The starting design was an 88-residue, three-helix minibinder set against the strands and an adjoining loop of small ribosomal subunit protein bS6 from Halalkalibacterium halodurans.

Target sequence: MRKYEIMYIIAPNLEEAANKEIIERFNGVLTNQGAEIEKVEEMGKRRLAYEINKFREGYYVLLNVKADADAIAEFNRLIKINDNVIRVLITKDEE

Starting design: PSPEERRRVRRAANRSLEEAARAVREAEREAGRPLTQEEAERVLREAEERVFAQAETPGERRMVRLMFKLIIEIMEDAQREARRRARQ

Computed backbone of the complex, before any changes:
Amino acid sequence: MRKYEIMYIIAPNLEEAANKEIIERFNGVLTNQGAEIEKVEEMGKRRLAYEINKFREGYYVLLNVKADADAIAEFNRLIKINDNVIRVLITKDEE
Amino acid sequence: PSPEERRRVRRAANRSLEEAARAVREAEREAGRPLTQEEAERVLREAEERVFAQAETPGERRMVRLMFKLIIEIMEDAQREARRRARQ
């Protein structure tokens, strides 16, 4: 298993409860695949330097996880098709 | 990580987003037009180095690099979309 940093951006127009539901859903995707979530940081709403799909803001979430490649691949697949996540970046951390 | 390190990392992410937006706005104002992809990338990489110079811990430095990688990828997508629409 390796360490990953994941940053994803949720659409800015959702209620706080909806944000929390999305975060918990994707935490669950990772843990159901055997990943260990080291940290979840809700960084909050931030303005974007550039527009993404007509949004100028987004709600940023940072994850630090230990996972194998299969868990990361499943997370990436599912989060990219979620209508309320406008961007995701996954970076492998060196041990 | 300590609570202090978590706050530092969060601040580094905030500084990255704020400086990227500020630098792009300033450059577009000076140019009187939207930036080309080459101009935007240069502006963002210079902004990255300014924020990186302020980072004091390994965690802050990693966060700055992560944030600017994200910002530059978003810029590239926005530039591709702009080119596609210009062909209409």
């Amino acid at each position: 298993m390796r360490k990953y940093e994941i940053m994803y951006i949720i659409a800015p127009n959702l209620e706080e409860a909806a944000n929390k539901e999305i975060i918990e859903r994707f935490n669950g995707v990772l843990t159901n695949q055997g990943a260990e979530i080291e940290k979840v940081e809700e960084m909050g709403k931030r303005r974007l330097a550039y527009e993404i799909n007509k949004f100028r803001e987004g709600y940023y979430v940072l994850l630090n996880v230990k996972a194998d490649a299969d868990a990361i691949a499943e997370f990436n697949r599912l989060i990219k098709i979620n209508d309320n996540v406008i961007r995701v970046l996954i970076t492998k951390d060196e041990e | 990580p300590s609570p202090e390190e978590r706050r530092r990392v969060r601040r580094a992410a905030n500084r990255s987003l704020e400086e990227a937006a500020r630098a792009v706005r300033e450059a577009e104002r000076e140019a009187g037009r939207p930036l080309t992809q080459e101009e935007a990338e240069r502006v963002l990489r210079e902004a990255e180095e300014r924020v990186f110079a302020q980072a004091e811990t390994p965690g802050e430095r990693r966060m700055v690099r992560l944030m600017f990688k994200l910002i530059i990828e978003i810029m590239e997508d926005a530039q591709r979309e702009a080119r596609r629409r210009a062909r209409q």

The binder's third helix supplied most of the interface, laying Leu66 and Leu70 on target Leu89, with salt bridges from Arg62 and Asp77 on either side. Its first helix ran past target Glu41, Arg46 and Tyr50.

All structures and changes in binding here were computed, not measured. Each candidate was made from the baseline, the best design so far. Residues belong to the binder unless marked as the target's.

## Candidate 1: R62L

With R62L, in helix 3, predicted affinity was lower. Arginine had formed salt bridges with target Glu5 and Asp93, whereas leucine only rested against that glutamate. This acidic patch probably prefers a positive partner.

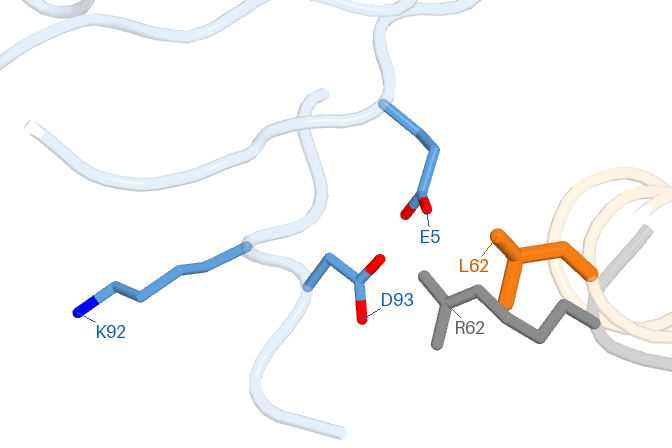
R62L near target Glu5 and Asp93, with the old side chain gray, the new one orange and target residues blue. These views use one predicted model apiece and draw its polar contacts as dashes; the text goes by what most predictions agree on, which may be fewer bonds.

## Candidate 2: L66E and L70W

Together, L66E and L70W scored far below the baseline. Both leucines had leaned on target Leu89, and the edited binder could not be placed reliably. Burying a charge or crowding in a large ring could each be responsible.

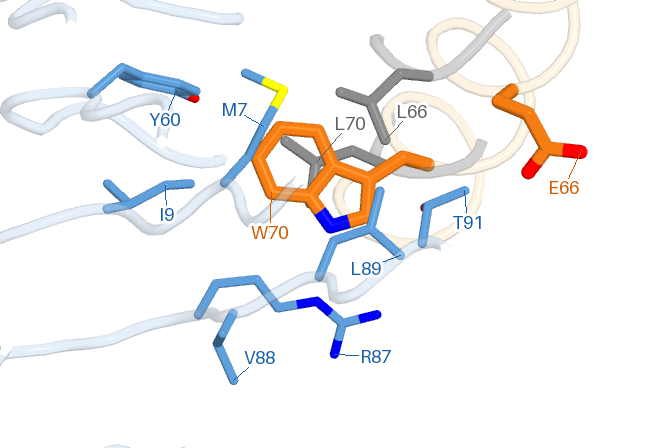
L66E and L70W beside target Met7, Ile9 and Leu89.

## Candidate 3: A13Y

A13Y, in helix 1, was expected to hurt binding. Alanine had sat against target Met43. Tyrosine may be too large there, though no dependable binding arrangement emerged to show it.

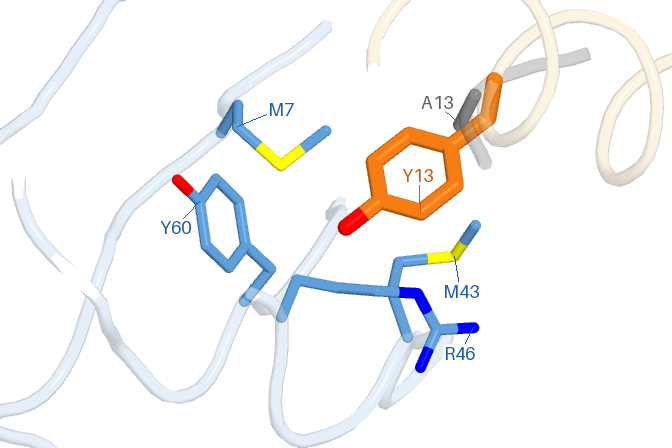
A13Y with target Met43 and Arg46.

## Candidate 4: A40I and K69F

Predicted affinity decreased sharply with A40I and K69F. Ala40, in helix 2, had grazed target Tyr50, while Lys69 had lain against target Leu89. The new complex was too uncertain to explain the loss.

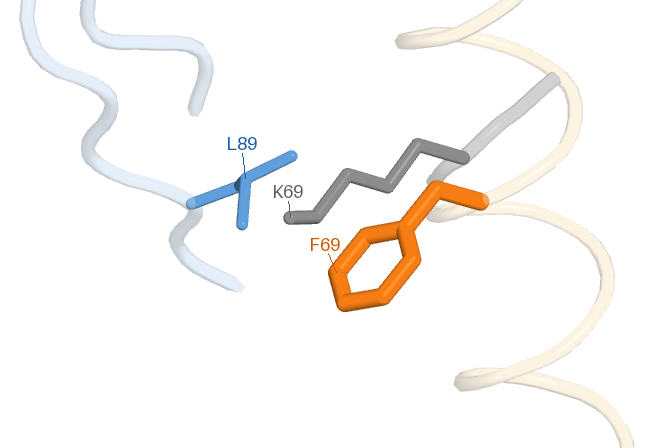
K69F next to target Leu89.

## Candidate 5: L70I and I71W

The candidate carrying L70I and I71W was predicted to bind more weakly. Ile70 kept target Leu89 and added target Met7, Ile9 and Arg87. Trp71 pressed on target Ala49, which isoleucine had only brushed, and hydrogen-bonded to target Tyr60. However, Val24 and Ala78 lost touch with target Tyr50, so gains in the middle of helix 3 may have cost the fit elsewhere.

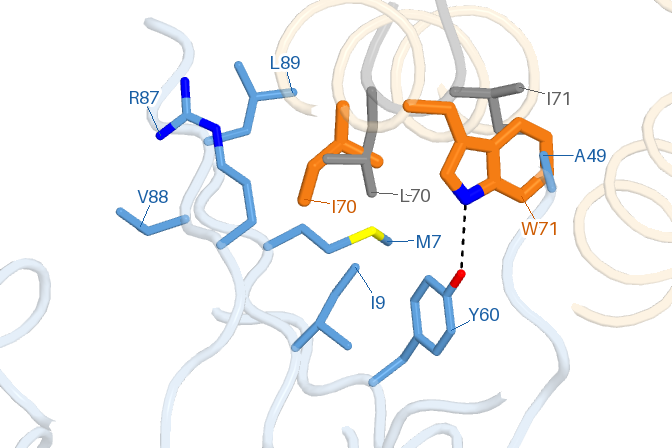
L70I and I71W among target Ala49, Tyr60 and Leu89.

## Candidate 6: I71K

I71K scored far below the baseline. Isoleucine had made only glancing contact with target Ala49, and the lysine version had no trustworthy placement. The contacts explain little, although a charge may be costly in this nonpolar spot.

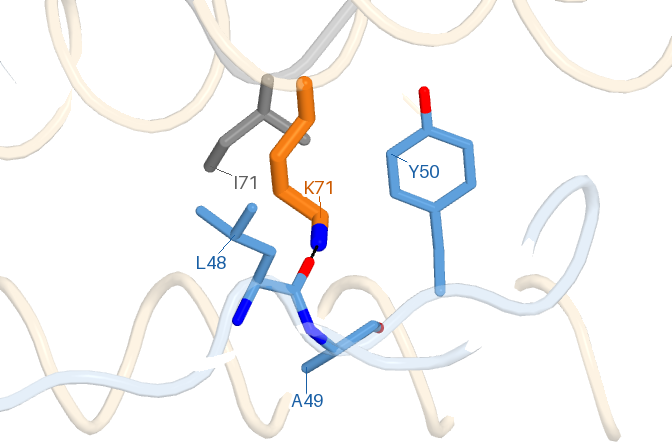
I71K alongside target Leu48, Ala49 and Tyr50.

## Candidate 7: R62K

R62K left predicted affinity about the same, and the starting design remained the baseline. Lysine kept the salt bridge to target Asp93 but lost the one to target Glu5. Set beside R62L, this suggests that positive charge matters more here than arginine's shape.

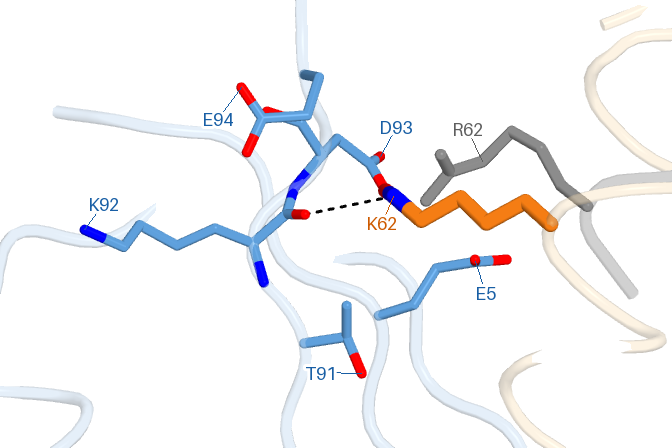
R62K near target Glu5 and Asp93.

## Candidate 8: R10D and V24H

Predicted affinity increased greatly with R10D and V24H, both in helix 1, and the pair entered the baseline. Arg10 had paired with target Glu41; Asp10 paired with target Arg46 instead. His24 lay against target Tyr50 as valine had, and added a hydrogen bond that valine's side chain cannot make.

Elsewhere, Leu44, Met63 and Leu66 gained contact with target Tyr50, Met43 and Met7, respectively, though Ala78 left that tyrosine. Arg6 also no longer sat near the like charge of target Lys39. Better charge pairing and packing may both have contributed, but neither edit was tested alone.

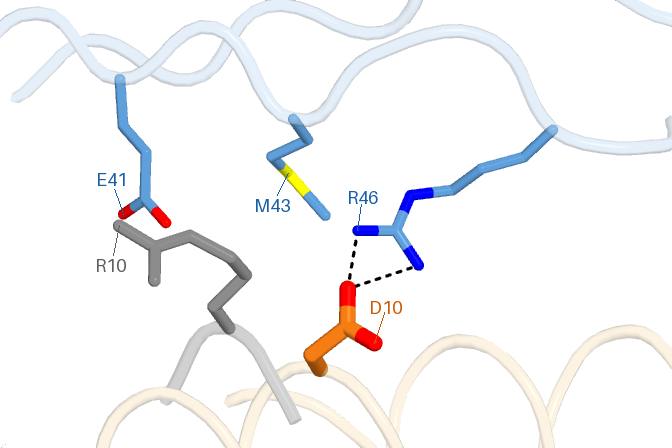
R10D with target Glu41, Met43 and Arg46.

## Candidate 9: L44W and D77Q

L44W with D77Q scored below the new baseline. In helix 2, tryptophan kept leucine's contact with target Tyr50, but His24 and Ile71 lost theirs. Gln77 traded aspartate's salt bridge with target Arg87 for a hydrogen bond to the backbone of target Val88. Either disruption could have outweighed the packing gained elsewhere.

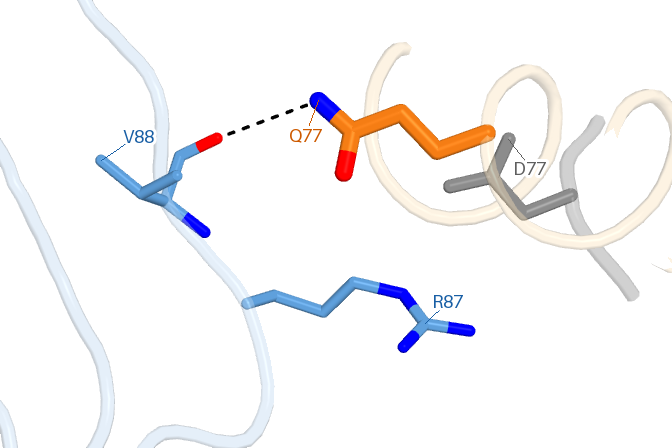
D77Q beside target Arg87 and Val88.

## Candidate 10: L66H

L66H was predicted to bind much more weakly. Leucine had nestled among target Glu5, Met7 and Leu89, and histidine gave no reliable complex. As the earlier candidate containing L66E also suggested, this site seems to need a nonpolar side chain.

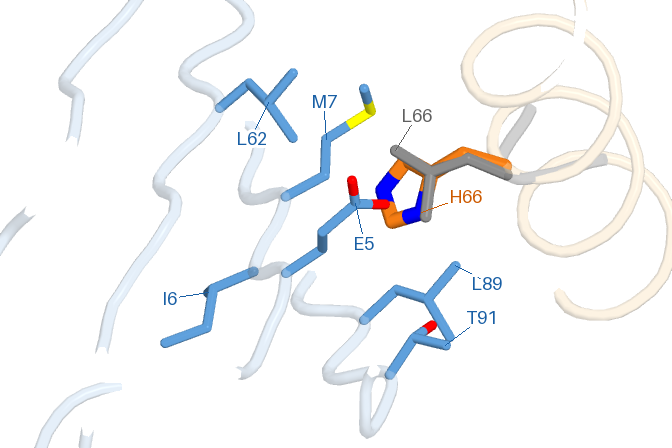
L66H among target Glu5, Met7 and Leu89.

## Candidate 11: I74L

Predicted affinity was higher with I74L, which was carried forward. Leucine retained isoleucine's contacts with target Ile52 and Arg87, while both this position and Ile71 lost target Tyr50. The contacts do not explain the gain; leucine's greater preference for helices is one possibility.

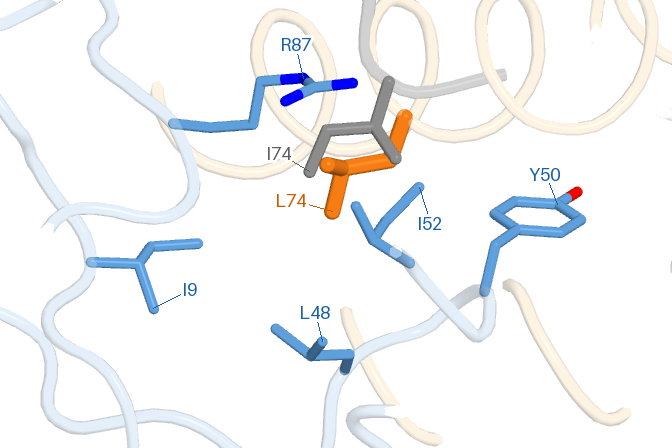
I74L near target Tyr50, Ile52 and Arg87.

## Candidate 12: P1D

P1D scored level with the baseline and was not kept. Proline, at the start of the chain, had hardly reached target Lys39. Aspartate formed a salt bridge with it, and Arg6 gained one with target Glu41, while Arg80 neared the like charge of target Arg87. Exposed ion pairs often add little, since water competes for them.

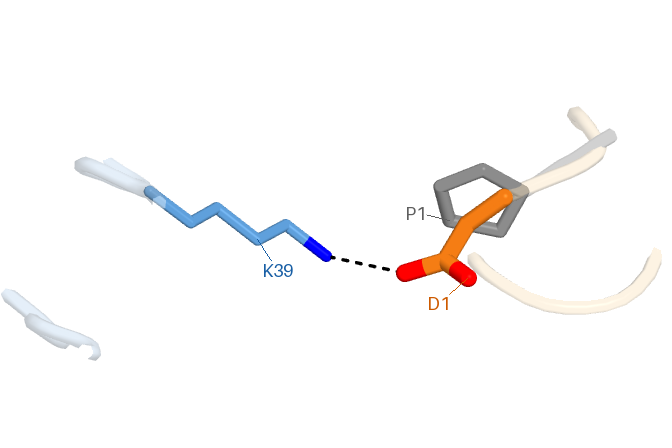
P1D next to target Lys39.

## Candidate 13: N14E and H24S

Combining N14E and H24S lowered predicted affinity. Glu14 turned asparagine's hydrogen bond with target Arg46 into a salt bridge. Ser24 still hydrogen-bonded to target Tyr50 but lacked histidine's packing against it. That loss is a plausible cause, though the edits were not separated.

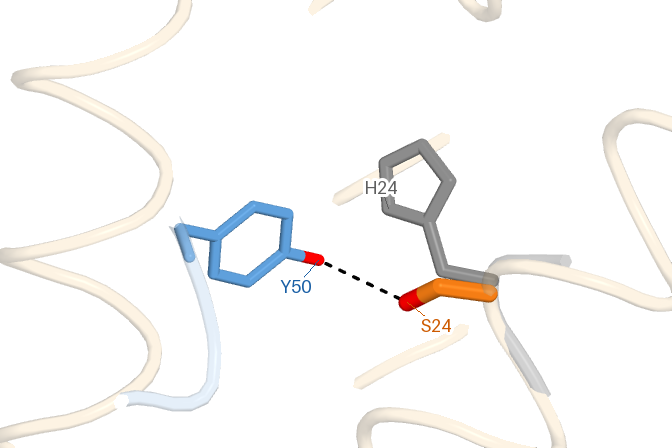
H24S beside target Tyr50.

## Candidate 14: E73L

The E73L candidate was predicted to bind more tightly and became the baseline. Glutamate had skimmed target Val88 and Leu89, whereas leucine settled against target Arg87 and Leu89, probably extending the nonpolar face of helix 3. Leu74 also reached target Ile9, and Glu81 hydrogen-bonded to the backbone of target Asn53.

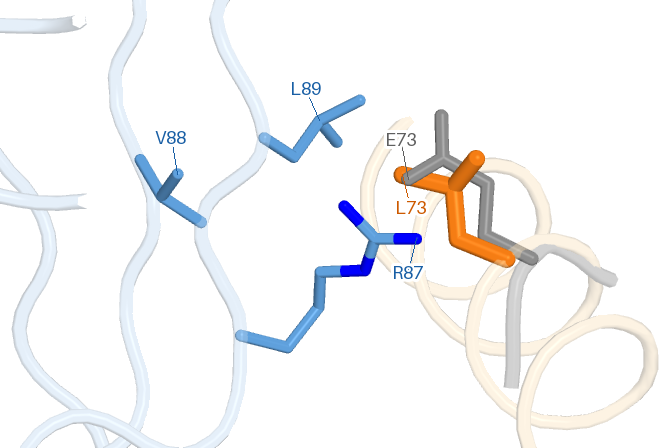
E73L with target Arg87, Val88 and Leu89.

## Candidate 15: D10E and K69W

D10E plus K69W was expected to hurt binding severely. Asp10 had paired with target Arg46 and Lys69 had rested on target Leu89; where their replacements sat was uncertain. An aromatic residue at position 69 again accompanied a large drop, but again with a second edit present.

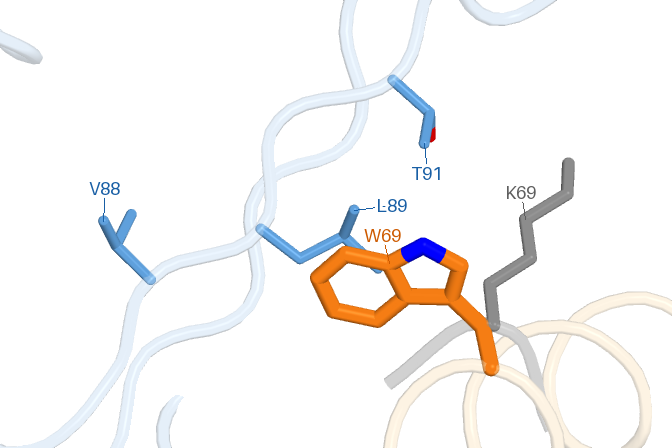
K69W near target Val88, Leu89 and Thr91.

## Candidate 16: M75Q

Predicted affinity was essentially unchanged by M75Q, so methionine stayed. Both side chains lay against target Tyr50, suggesting that this helix 3 contact tolerates a polar residue of similar length.

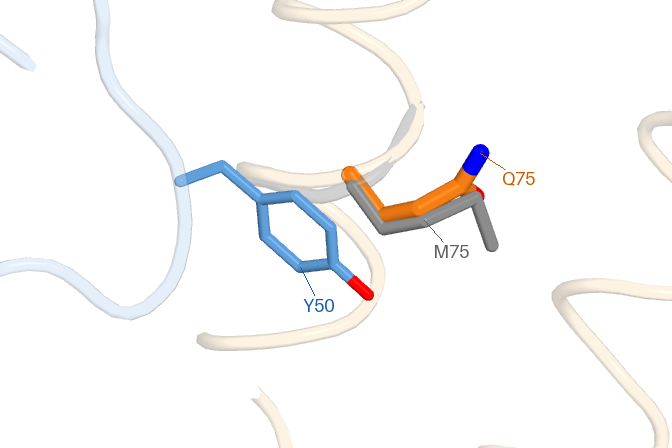
M75Q alongside target Tyr50.

## Candidate 17: A13L

A13L scored about the same as the baseline and was set aside. Leucine made fuller contact with target Met43 and Arg46 than alanine had, but Met63 lost target Met43, perhaps cancelling the gain. The site appeared to accept leucine more readily than the bulkier tyrosine.

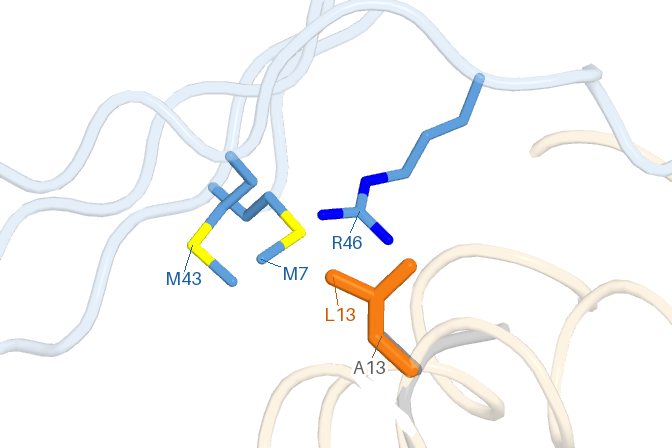
A13L with target Met7, Met43 and Arg46.

## Candidate 18: N14D

N14D made no clear difference to predicted affinity, and asparagine remained. Its hydrogen bond to target Arg46 became a salt bridge, while Arg25 approached the like charge of target Arg47. Neither candidate with an acid at position 14 showed a net benefit.

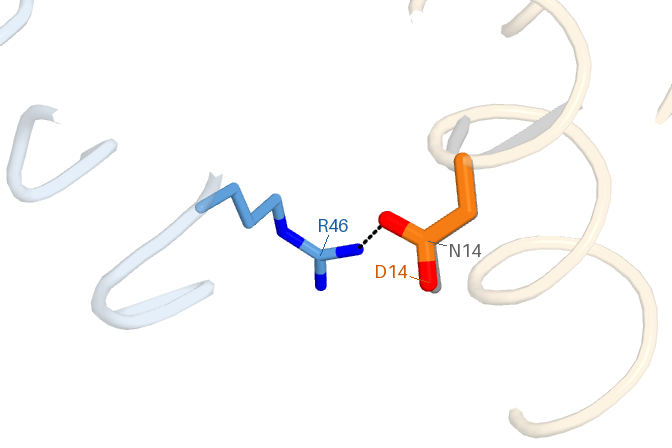
N14D next to target Arg46.

## Candidate 19: L74R

With L74R, predicted affinity was far lower. Leucine had touched target Ile9 and Arg87; arginine kept the former, reached target Phe55 and hydrogen-bonded to target Tyr60. The binder shifted, breaking His24's hydrogen bond to target Tyr50 and Leu17's contact with target Tyr60. A long, positive side chain beside target Arg87 may have forced the move.

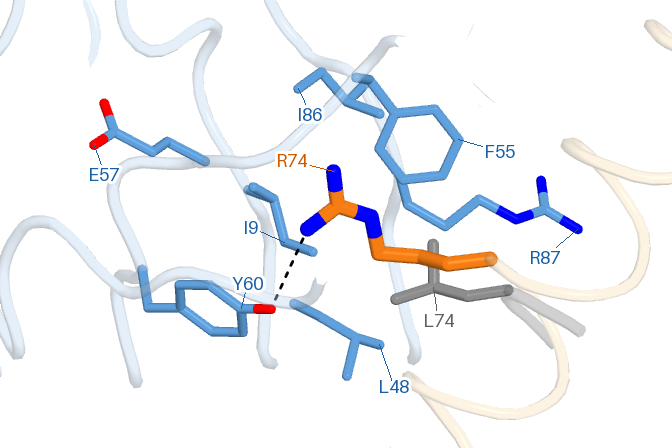
L74R among target Ile9, Phe55, Tyr60 and Arg87.

## The final design

Candidate 14 was best overall, carrying R10D, V24H, E73L and I74L. Its predicted affinity was far higher than the starting design's, and its interface was modelled with confidence.

Final sequence: PSPEERRRVDRAANRSLEEAARAHREAEREAGRPLTQEEAERVLREAEERVFAQAETPGERRMVRLMFKLIILLMEDAQREARRRARQ

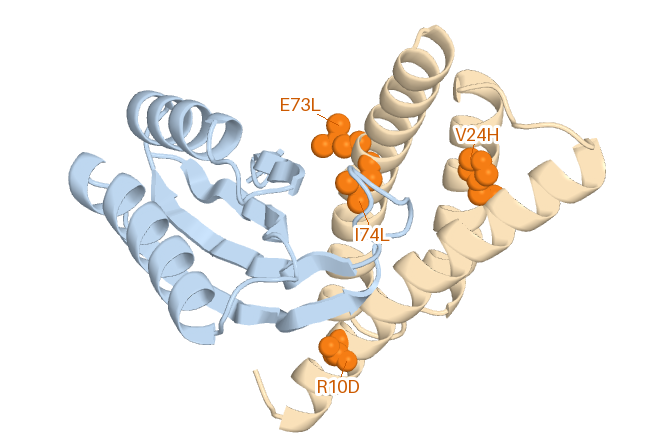
The final complex, with the target pale blue, the binder pale orange and side chains that differ from the start as orange spheres.

## What this target wants

The predictions favor a nonpolar helix face, with leucines at binder positions 66, 70, 73 and 74 covering target Met7, Ile9, Arg87 and Leu89, and Ile71 against target Ala49. Around that core, they favor Asp10 paired with target Arg46 together with a His24 that both packs against and hydrogen-bonds to target Tyr50. Keeping Asp77 opposite target Arg87 also looks sensible. Positive charge at position 62 was preferred in the starting design, although its salt bridges were absent from the final interface.

The predictions argue against polar or charged residues at positions 66, 71 and 74, and against tyrosine at 13. Large aromatics at 44, 69, 70 and 71 are suspect too, though they appeared only in paired edits. Extra salt bridges from positions 1 and 14 offered no predicted gain, and new contacts were a poor trade when the hold on target Tyr50 loosened as bulky side chains came in.